The target is the SOS-response transcriptional repressor LexA from Halomonas.

Target sequence: MSTAKTIGERLRHLMEEQGIGENELARRSKVPQPTIHRILKGVSNSPRINNLEKLAASLGTTASFLAHGGGGQGLFGLSDTGMPMIGAAASASAVSARHNRAPPHPRFWSYPILTWSEATQAKRQKAPTPGDKNQCESSDYLKIGIAFWLKMCGDAMAAPIGVSPSLPERTLVLLDTGLQAVPGKLVLVELPDSPTPTLRMLIEESGRQYLKPLNPAYPLISLDNKCHILAVAIEARIKL

Starting minibinder sequence: MKDVIKPYKGKDVELTEEQEELIYEFFRQELEEIKKEYGDVNHTLLMPFNVDGEYVVFEAEVEELQ

Predicted structure:
Amino acid sequence: MSTAKTIGERLRHLMEEQGIGENELARRSKVPQPTIHRILKGVSNSPRINNLEKLAASLGTTASFLAHGGGGQGLFGLSDTGMPMIGAAASASAVSARHNRAPPHPRFWSYPILTWSEATQAKRQKAPTPGDKNQCESSDYLKIGIAFWLKMCGDAMAAPIGVSPSLPERTLVLLDTGLQAVPGKLVLVELPDSPTPTLRMLIEESGRQYLKPLNPAYPLISLDNKCHILAVAIEARIKL
Amino acid sequence: MKDVIKPYKGKDVELTEEQEELIYEFFRQELEEIKKEYGDVNHTLLMPFNVDGEYVVFEAEVEELQ
Repeated sequence: MSTAKTIGERLRHLMEEQGIGENELARRSKVPQPTIHRILKGVSNSPRINNLEKLAASLGTTASFLAHGGGGQGLFGLSDTGMPMIGAAASASAVSARHNRAPPHPRFWSYPILTWSEATQAKRQKAPTPGDKNQCESSDYLKIGIAFWLKMCGDAMAAPIGVSPSLPERTLVLLDTGLQAVPGKLVLVELPDSPTPTLRMLIEESGRQYLKPLNPAYPLISLDNKCHILAVAIEARIKL
Repeated sequence: MKDVIKPYKGKDVELTEEQEELIYEFFRQELEEIKKEYGDVNHTLLMPFNVDGEYVVFEAEVEELQ
């Protein structure tokens, strides 16, 4: 027979493993003690899924394990910062932290590193295939449109000493196509006679817009109707 | 591991089917919270785990988990 244990037996095992009685489990899980008692006695062989979810959360396991067995018996816990610990025995502290779902942990997202040629297509909302798993970097920035990293080439955006911002060669720059370009932002722009885009600061002077390099050795470019802003830069990272 | 969840930056960790299912469930729960907070978004989520004492990060595309 493929099923050797009942829901009640699995529940009792976890309770014994953690040293938790029926009254304590009722308090932690918010499942009434008589309901727990009926499950343990085998009187209730089809508990409501909501009750199984509450019991499972309190014991550091899944409703699926309680209901069916298999798939592990709660081989996880939480660290002090809320990180899942897989393969650790569940504890009352870890179960309580997971049950409460403290929301303040930061989330991180993965964005691809593109070539400058590939970046031209990002405005069309055609995501490049992320076939190379080693060609991405993380950020806590949540994208609005399409986000990607570019690696700076050359020194046109390397500002003079003591001037900020500065994006020297090999700086990774995170870009998002879903942001509005406003003066003062760094923008990825497609120029009419160039096969690849360039990164410049958008500025406005006397009602006209310009693309300013951060390196004053390079010329200012007038922003006209032949130029197309593709994305706005959000973050820069230099790996040493 | 289910096809939609991959190690971030190529670190391979041997996982049992039980461990894979737990990791998948954590991703699903986190995505439900993200949907409540931001609505439907298309992005690649990273989540750190401690697996048998080893620190690992997994990634998953939100749309493929649903």

All structures and binding outcomes described here come from computation, not measurement.

The short version for K9E: predicted binding is worse than for the starting design, which remains the reference. K9, in a binder loop, forms a salt bridge with the target's E137 while lying near the target's like-charged K239. The variant cannot be placed reliably on LexA. A plausible reading is that glutamate turns the attraction to E137 into repulsion, and any relief near K239 fails to compensate.

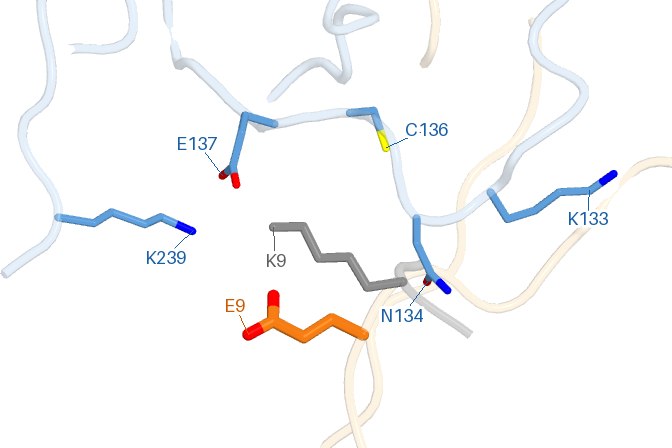
K9E laid onto the reference pose, with the old side chain gray, the new one orange, and target residues K133, N134, C136, E137 and K239 blue. In every panel, a dashed line is a polar contact in that particular model; the text follows the consensus of the predictions, so the two can differ.

With Y8F, the modelled association with the target seems to improve, and this design becomes the reference. The binder's loop tyrosine rests against target C136 and hydrogen-bonds to the backbone of target S138. Phenylalanine lacks the hydroxyl and lies against target E137 and S138 instead, suggesting that ring packing is worth more here than the hydrogen bond. Elsewhere, binder L22 and F26 lose contact with target F76.

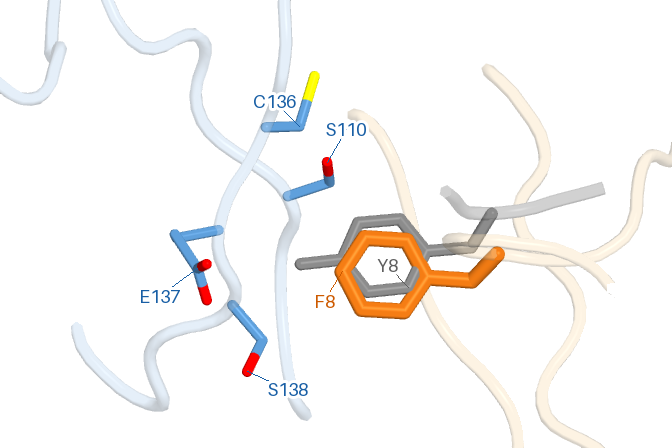
Y8F with target residues S110, C136, E137 and S138.

Together, F49Y and Y55E are predicted to render the binder far less potent at binding the target, so neither is kept. In the reference, F49 on the first strand sits against target P84 and I86, and Y55 on the second strand against target M83. No dependable pose emerges for the variant. Both substitutions bring more polarity to a nonpolar surface, and either could be responsible.

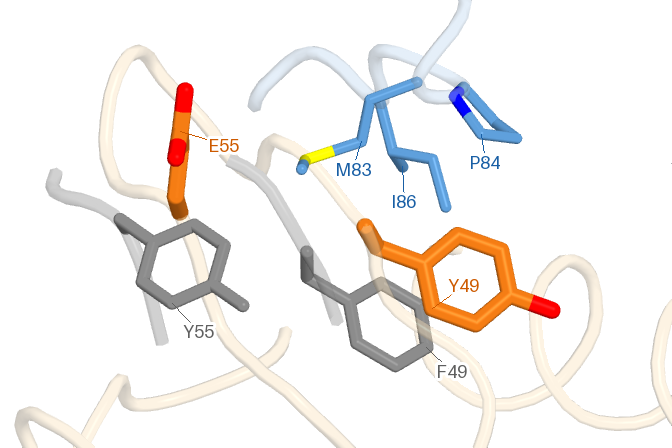
F49Y and Y55E with target residues M83, P84 and I86.

Bottom line on Q29M: predicted binding is essentially unaffected, and the reference stands. Q29, on the binder's helix, only grazes target H99, and methionine finds no lasting partner. Binder F26 regains its contact with target F76, without evident benefit.

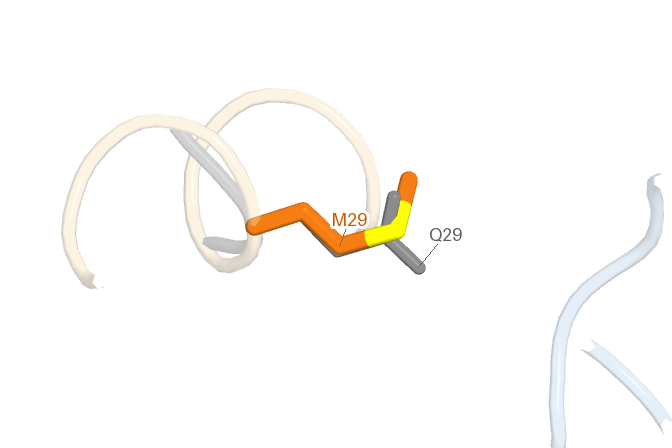
Q29M, with the old binder laid onto the new pose and no target residue near enough to draw.

The short version for K9W with P48V: much worse binding is expected, and both are dropped. Tryptophan removes the loop charge that pairs with target E137, while valine replaces a first-strand proline that rests on target M83. The resulting complex is too uncertain to read. The lost salt bridge, the added bulk or an altered strand shape could each contribute.

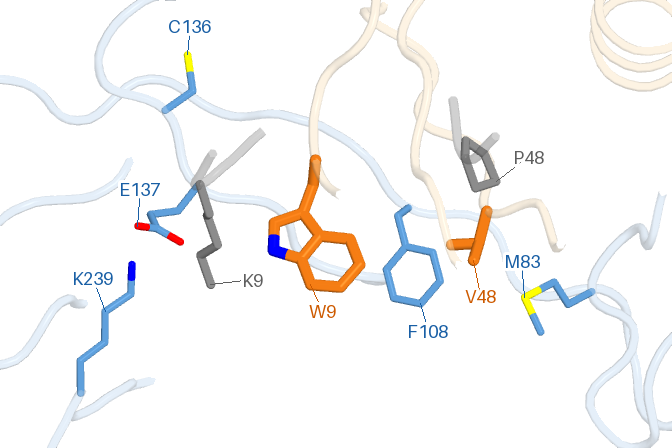
P48V and K9W with target residues M83, F108, C136, E137 and K239.

With E33D and N42D, the computed association seems to improve, and both enter the reference. Position 33, on the binder's helix, only brushes target R107 with either side chain. In the following loop, N42 makes a backbone hydrogen bond to target K143, whereas D42 forms a salt bridge with that lysine. Binder F8 also gains contact with target C136, and binder L22 and F26 with target F76. The new charge pair is an attractive explanation, but neither substitution is tested alone.

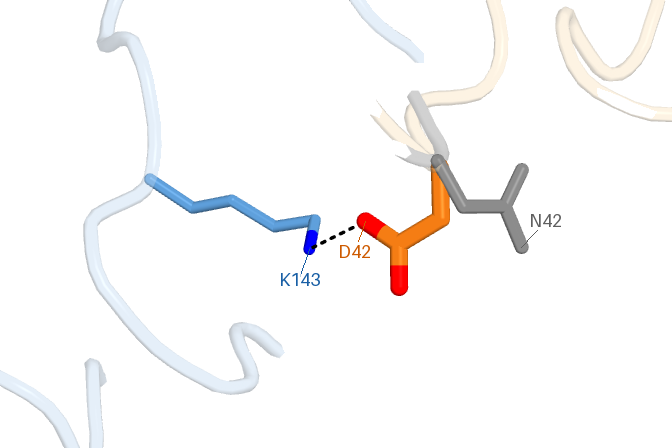
N42D and target residue K143, with the old binder laid onto the new pose.

Q29M, made on this new reference, renders the binder neither noticeably more nor less potent in predicted binding, and is not retained. Neither glutamine nor methionine keeps a steady hold on LexA from this helix position, so the more hydrophobic side chain probably has little to bury itself against.

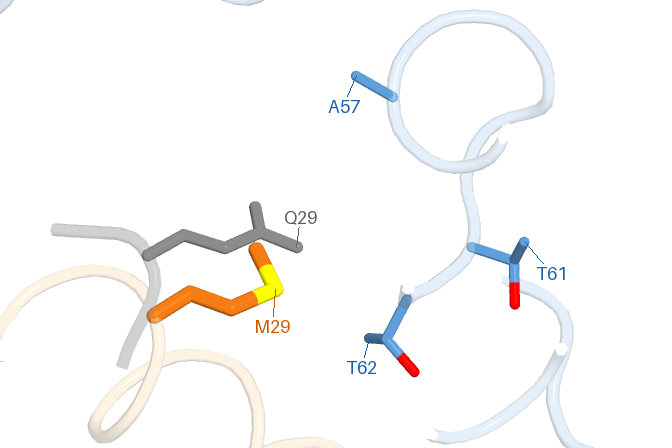
Q29M with target residues A57, T61 and T62.

Bottom line on F49W: far poorer predicted binding, so phenylalanine stays. This strand residue normally lies against target P84 and I86, and with tryptophan the binder has no trustworthy placement. Taken with the earlier design containing F49Y, this suggests a snug site that suits a plain phenyl ring better than a larger or more polar one.

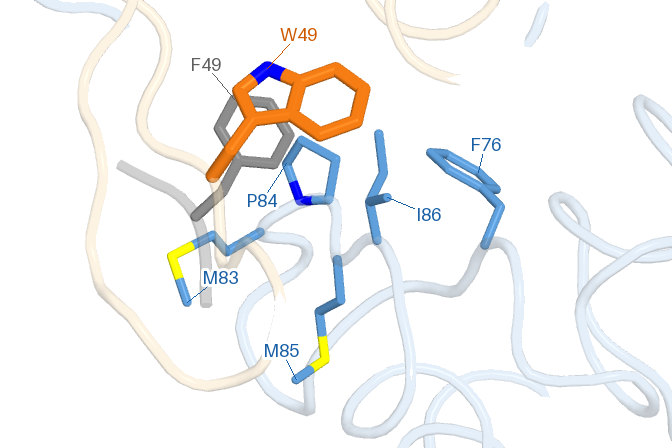
F49W with target residues F76, M83, P84, M85 and I86.

The short version for Q19R: likely worse binding, as modelled, and the reference is unchanged. Both glutamine and arginine reach from the binder's helix to target I86, and a salt bridge appears elsewhere between binder E63 and target K126. These contacts do not explain the decline, though a full charge beside a nonpolar isoleucine may be costly.

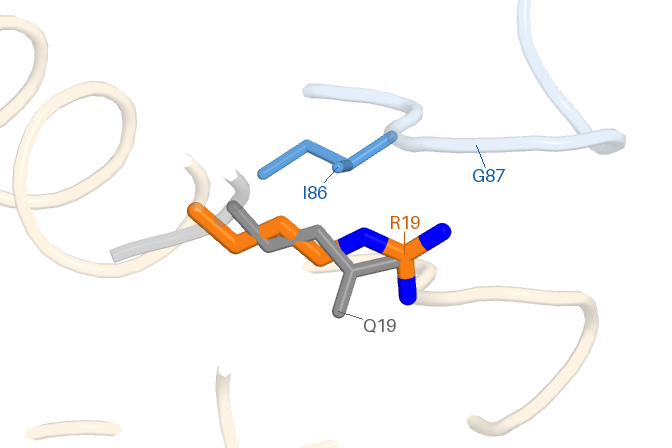
Q19R with target residues I86 and G87.

With F8I, the predicted association seems to deteriorate sharply, and the substitution is discarded. The binder's F8 spreads across target C136, E137 and S138, whereas the isoleucine design has no well-defined pose. Hydrophobicity alone is apparently insufficient in this loop: a shorter, branched side chain may not cover the target strand as a flat ring does.

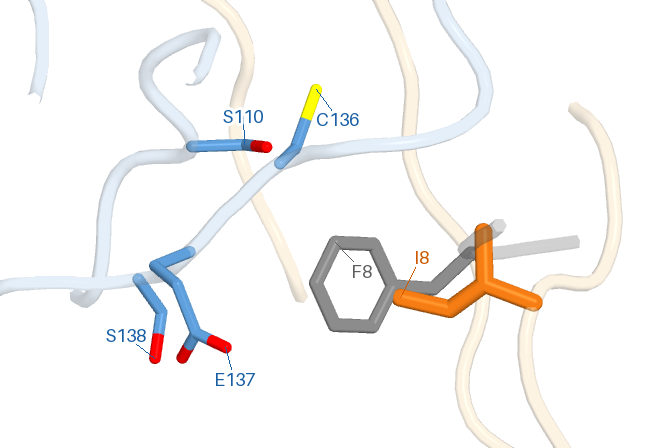
F8I with target residues S110, C136, E137 and S138.

L46W and Y55M together render the binder much less potent in computed binding, and neither goes forward. Binder L46, on the first strand, pairs backbone to backbone with target F108 and nestles among target F108, W109, S110 and S138. Binder Y55 covers target M83. The new contacts cannot be assigned with confidence. Tryptophan may overcrowd the leucine's site, but the loss of the ring at position 55 could matter too.

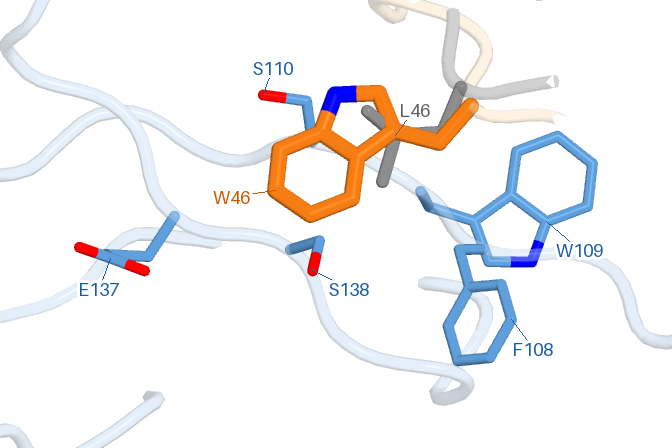
L46W with target residues F108, W109, S110, E137 and S138.

Bottom line on E37W: much poorer binding is predicted, and the reference keeps its glutamate. E37, late in the binder's helix, forms a salt bridge with target R107. Tryptophan cannot supply that charge, and the variant's position on LexA is unresolved. The arginine seems to favor an acidic partner here, although the added bulk may also interfere.

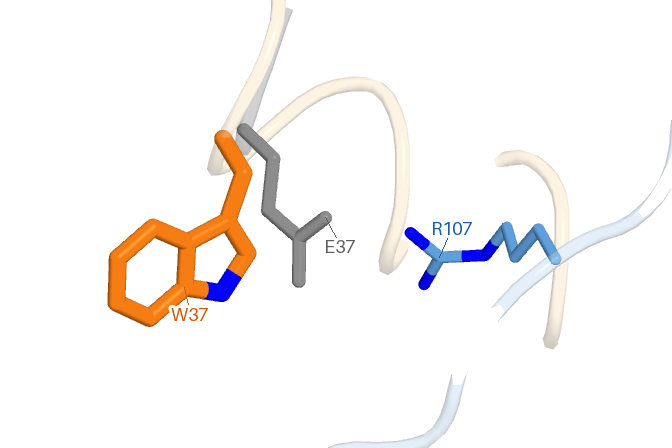
E37W laid onto the reference pose, with target residue R107.

The short version for G10Y with E25V: far worse predicted binding, so the pair is set aside. The binder's loop G10 just skims target N134, and tyrosine makes no consistent contact. On the helix, E25 leans on target T62, while valine meets target G60. The binder shifts, and its F8 loses contact with target C136, E137 and S138. That loss may account for the decline, but which substitution drives the shift is unclear.

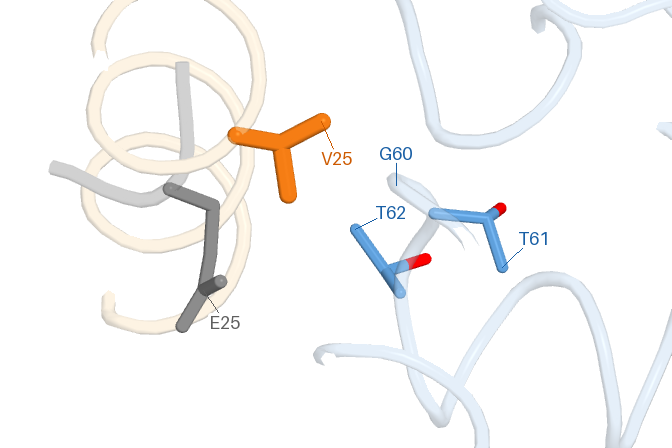
E25V with target residues G60, T61 and T62.

With F8Y, the modelled association seems to deteriorate, and F8 is retained. The restored loop tyrosine keeps contact with target C136 and recovers its hydrogen bond to the backbone of target S138, but no longer packs against E137 and S138. Binder D42 trades its salt bridge with target K143 for a backbone hydrogen bond, and binder E59 loses a hydrogen bond to target S110. The preference for a ring without the hydroxyl thus holds in a second sequence background.

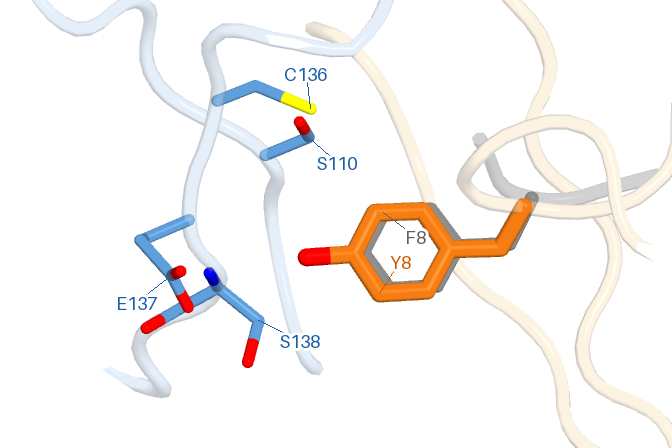
F8Y with target residues S110, C136, E137 and S138.

L45V is expected to render the binder less potent at binding the target, and is not adopted. From the binder's first strand, leucine reaches target R107 and W109, while the shorter valine reaches only W109. The pose moves, and binder Y38 also comes against W109. Leucine's extra length probably helps seat the binder on this patch.

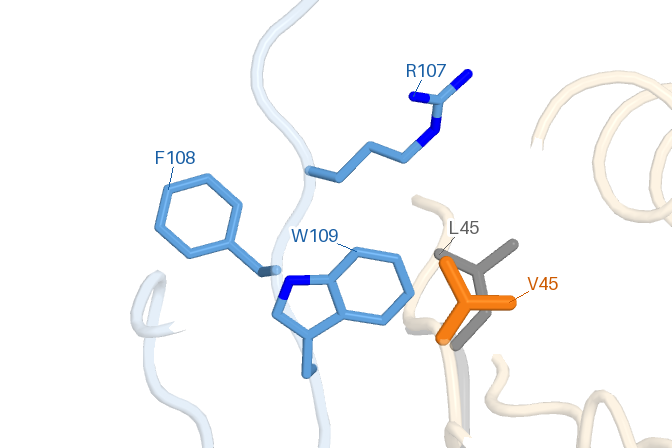
L45V with target residues R107, F108 and W109.

Bottom line on G53I: far poorer computed binding, leaving the reference as it is. G53, in the loop between the binder's strands, has only a glancing contact with target A89, which does little to explain the result. The variant yields no credible pose. Glycine may permit a turn that isoleucine strains, right beside the backbone pairing of binder D52 with target I86.

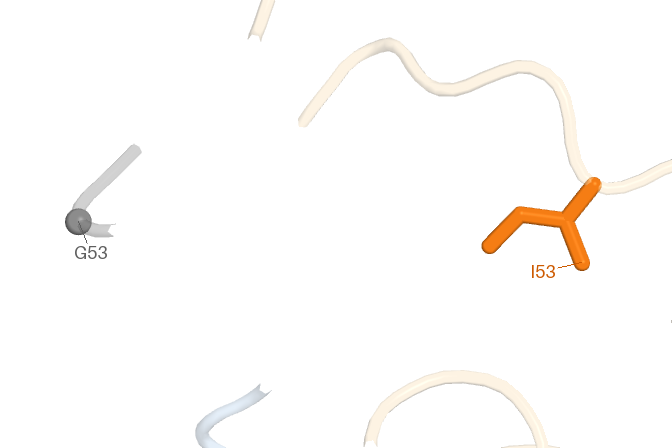
G53I laid onto the reference pose, with no target residue near enough to draw.

The short version for H43A: better binding is predicted, and this design becomes the reference. H43, in the loop before the binder's first strand, touches target W109, L142 and K143. Alanine keeps only W109, but binder V41 now settles against W109 and L142. Binder D42 exchanges its salt bridge with K143 for a backbone hydrogen bond. The small side chain may make room for valine to cover this hydrophobic patch, outweighing the lost contacts.

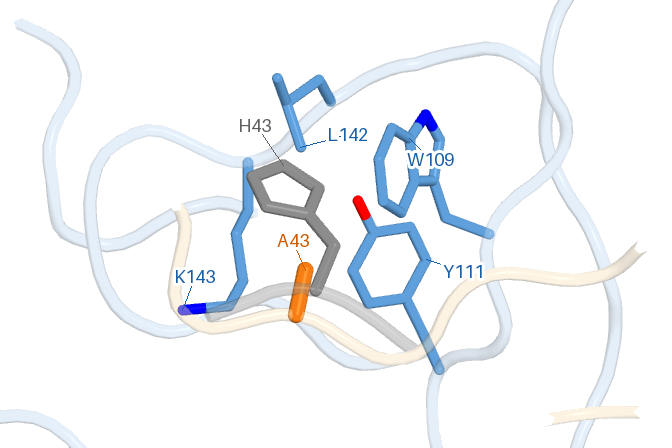
H43A with target residues W109, Y111, L142 and K143.

The best design overall carries Y8F, E33D, N42D and H43A. It is predicted to bind far better than the starting design, and its interface is modelled with confidence.

Final sequence: MKDVIKPFKGKDVELTEEQEELIYEFFRQELEDIKKEYGDVDATLLMPFNVDGEYVVFEAEVEELQ

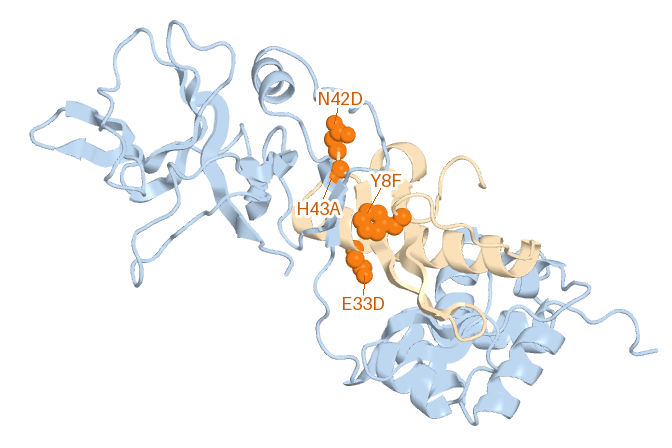
The whole final complex, with the target pale blue, the binder pale orange and the side chains that differ from the start as orange spheres.

The predictions favor a binder that pairs its backbone with LexA's strands and covers the neighboring nonpolar surface. Binder T44 and L46 hydrogen-bond to target S110 and F108, while binder N50 and D52 pair with the target stretch from P84 to I86. Side-chain fit appears important along this strand: phenylalanine is favored at 49 and leucine at 45. L46, P48 and Y55 also look worth keeping, although each is changed only alongside another residue. From the helix, binder L22, I23 and F26 cover the patch around target F76 and I86, with no alternatives tested.

In the binder's loops, the predictions favor phenylalanine at 8 against target C136 to S138, glycine at 53, and a small residue at 43, which appears to let V41 reach target W109 and L142. They also favor complementary charges, with binder K9 facing target E137 and binder E30 and E37 facing target R107. Aspartates at 33 and 42 are supported only as a pair, and the salt bridge to target K143 is absent from the best design. Binder position 29 accepts glutamine or methionine about equally. The changes to avoid are removing the charge pairs at binder positions 9 and 37, placing arginine at 19, shortening the side chains at 8 and 45, and adding bulk at 49, 53 or probably 46.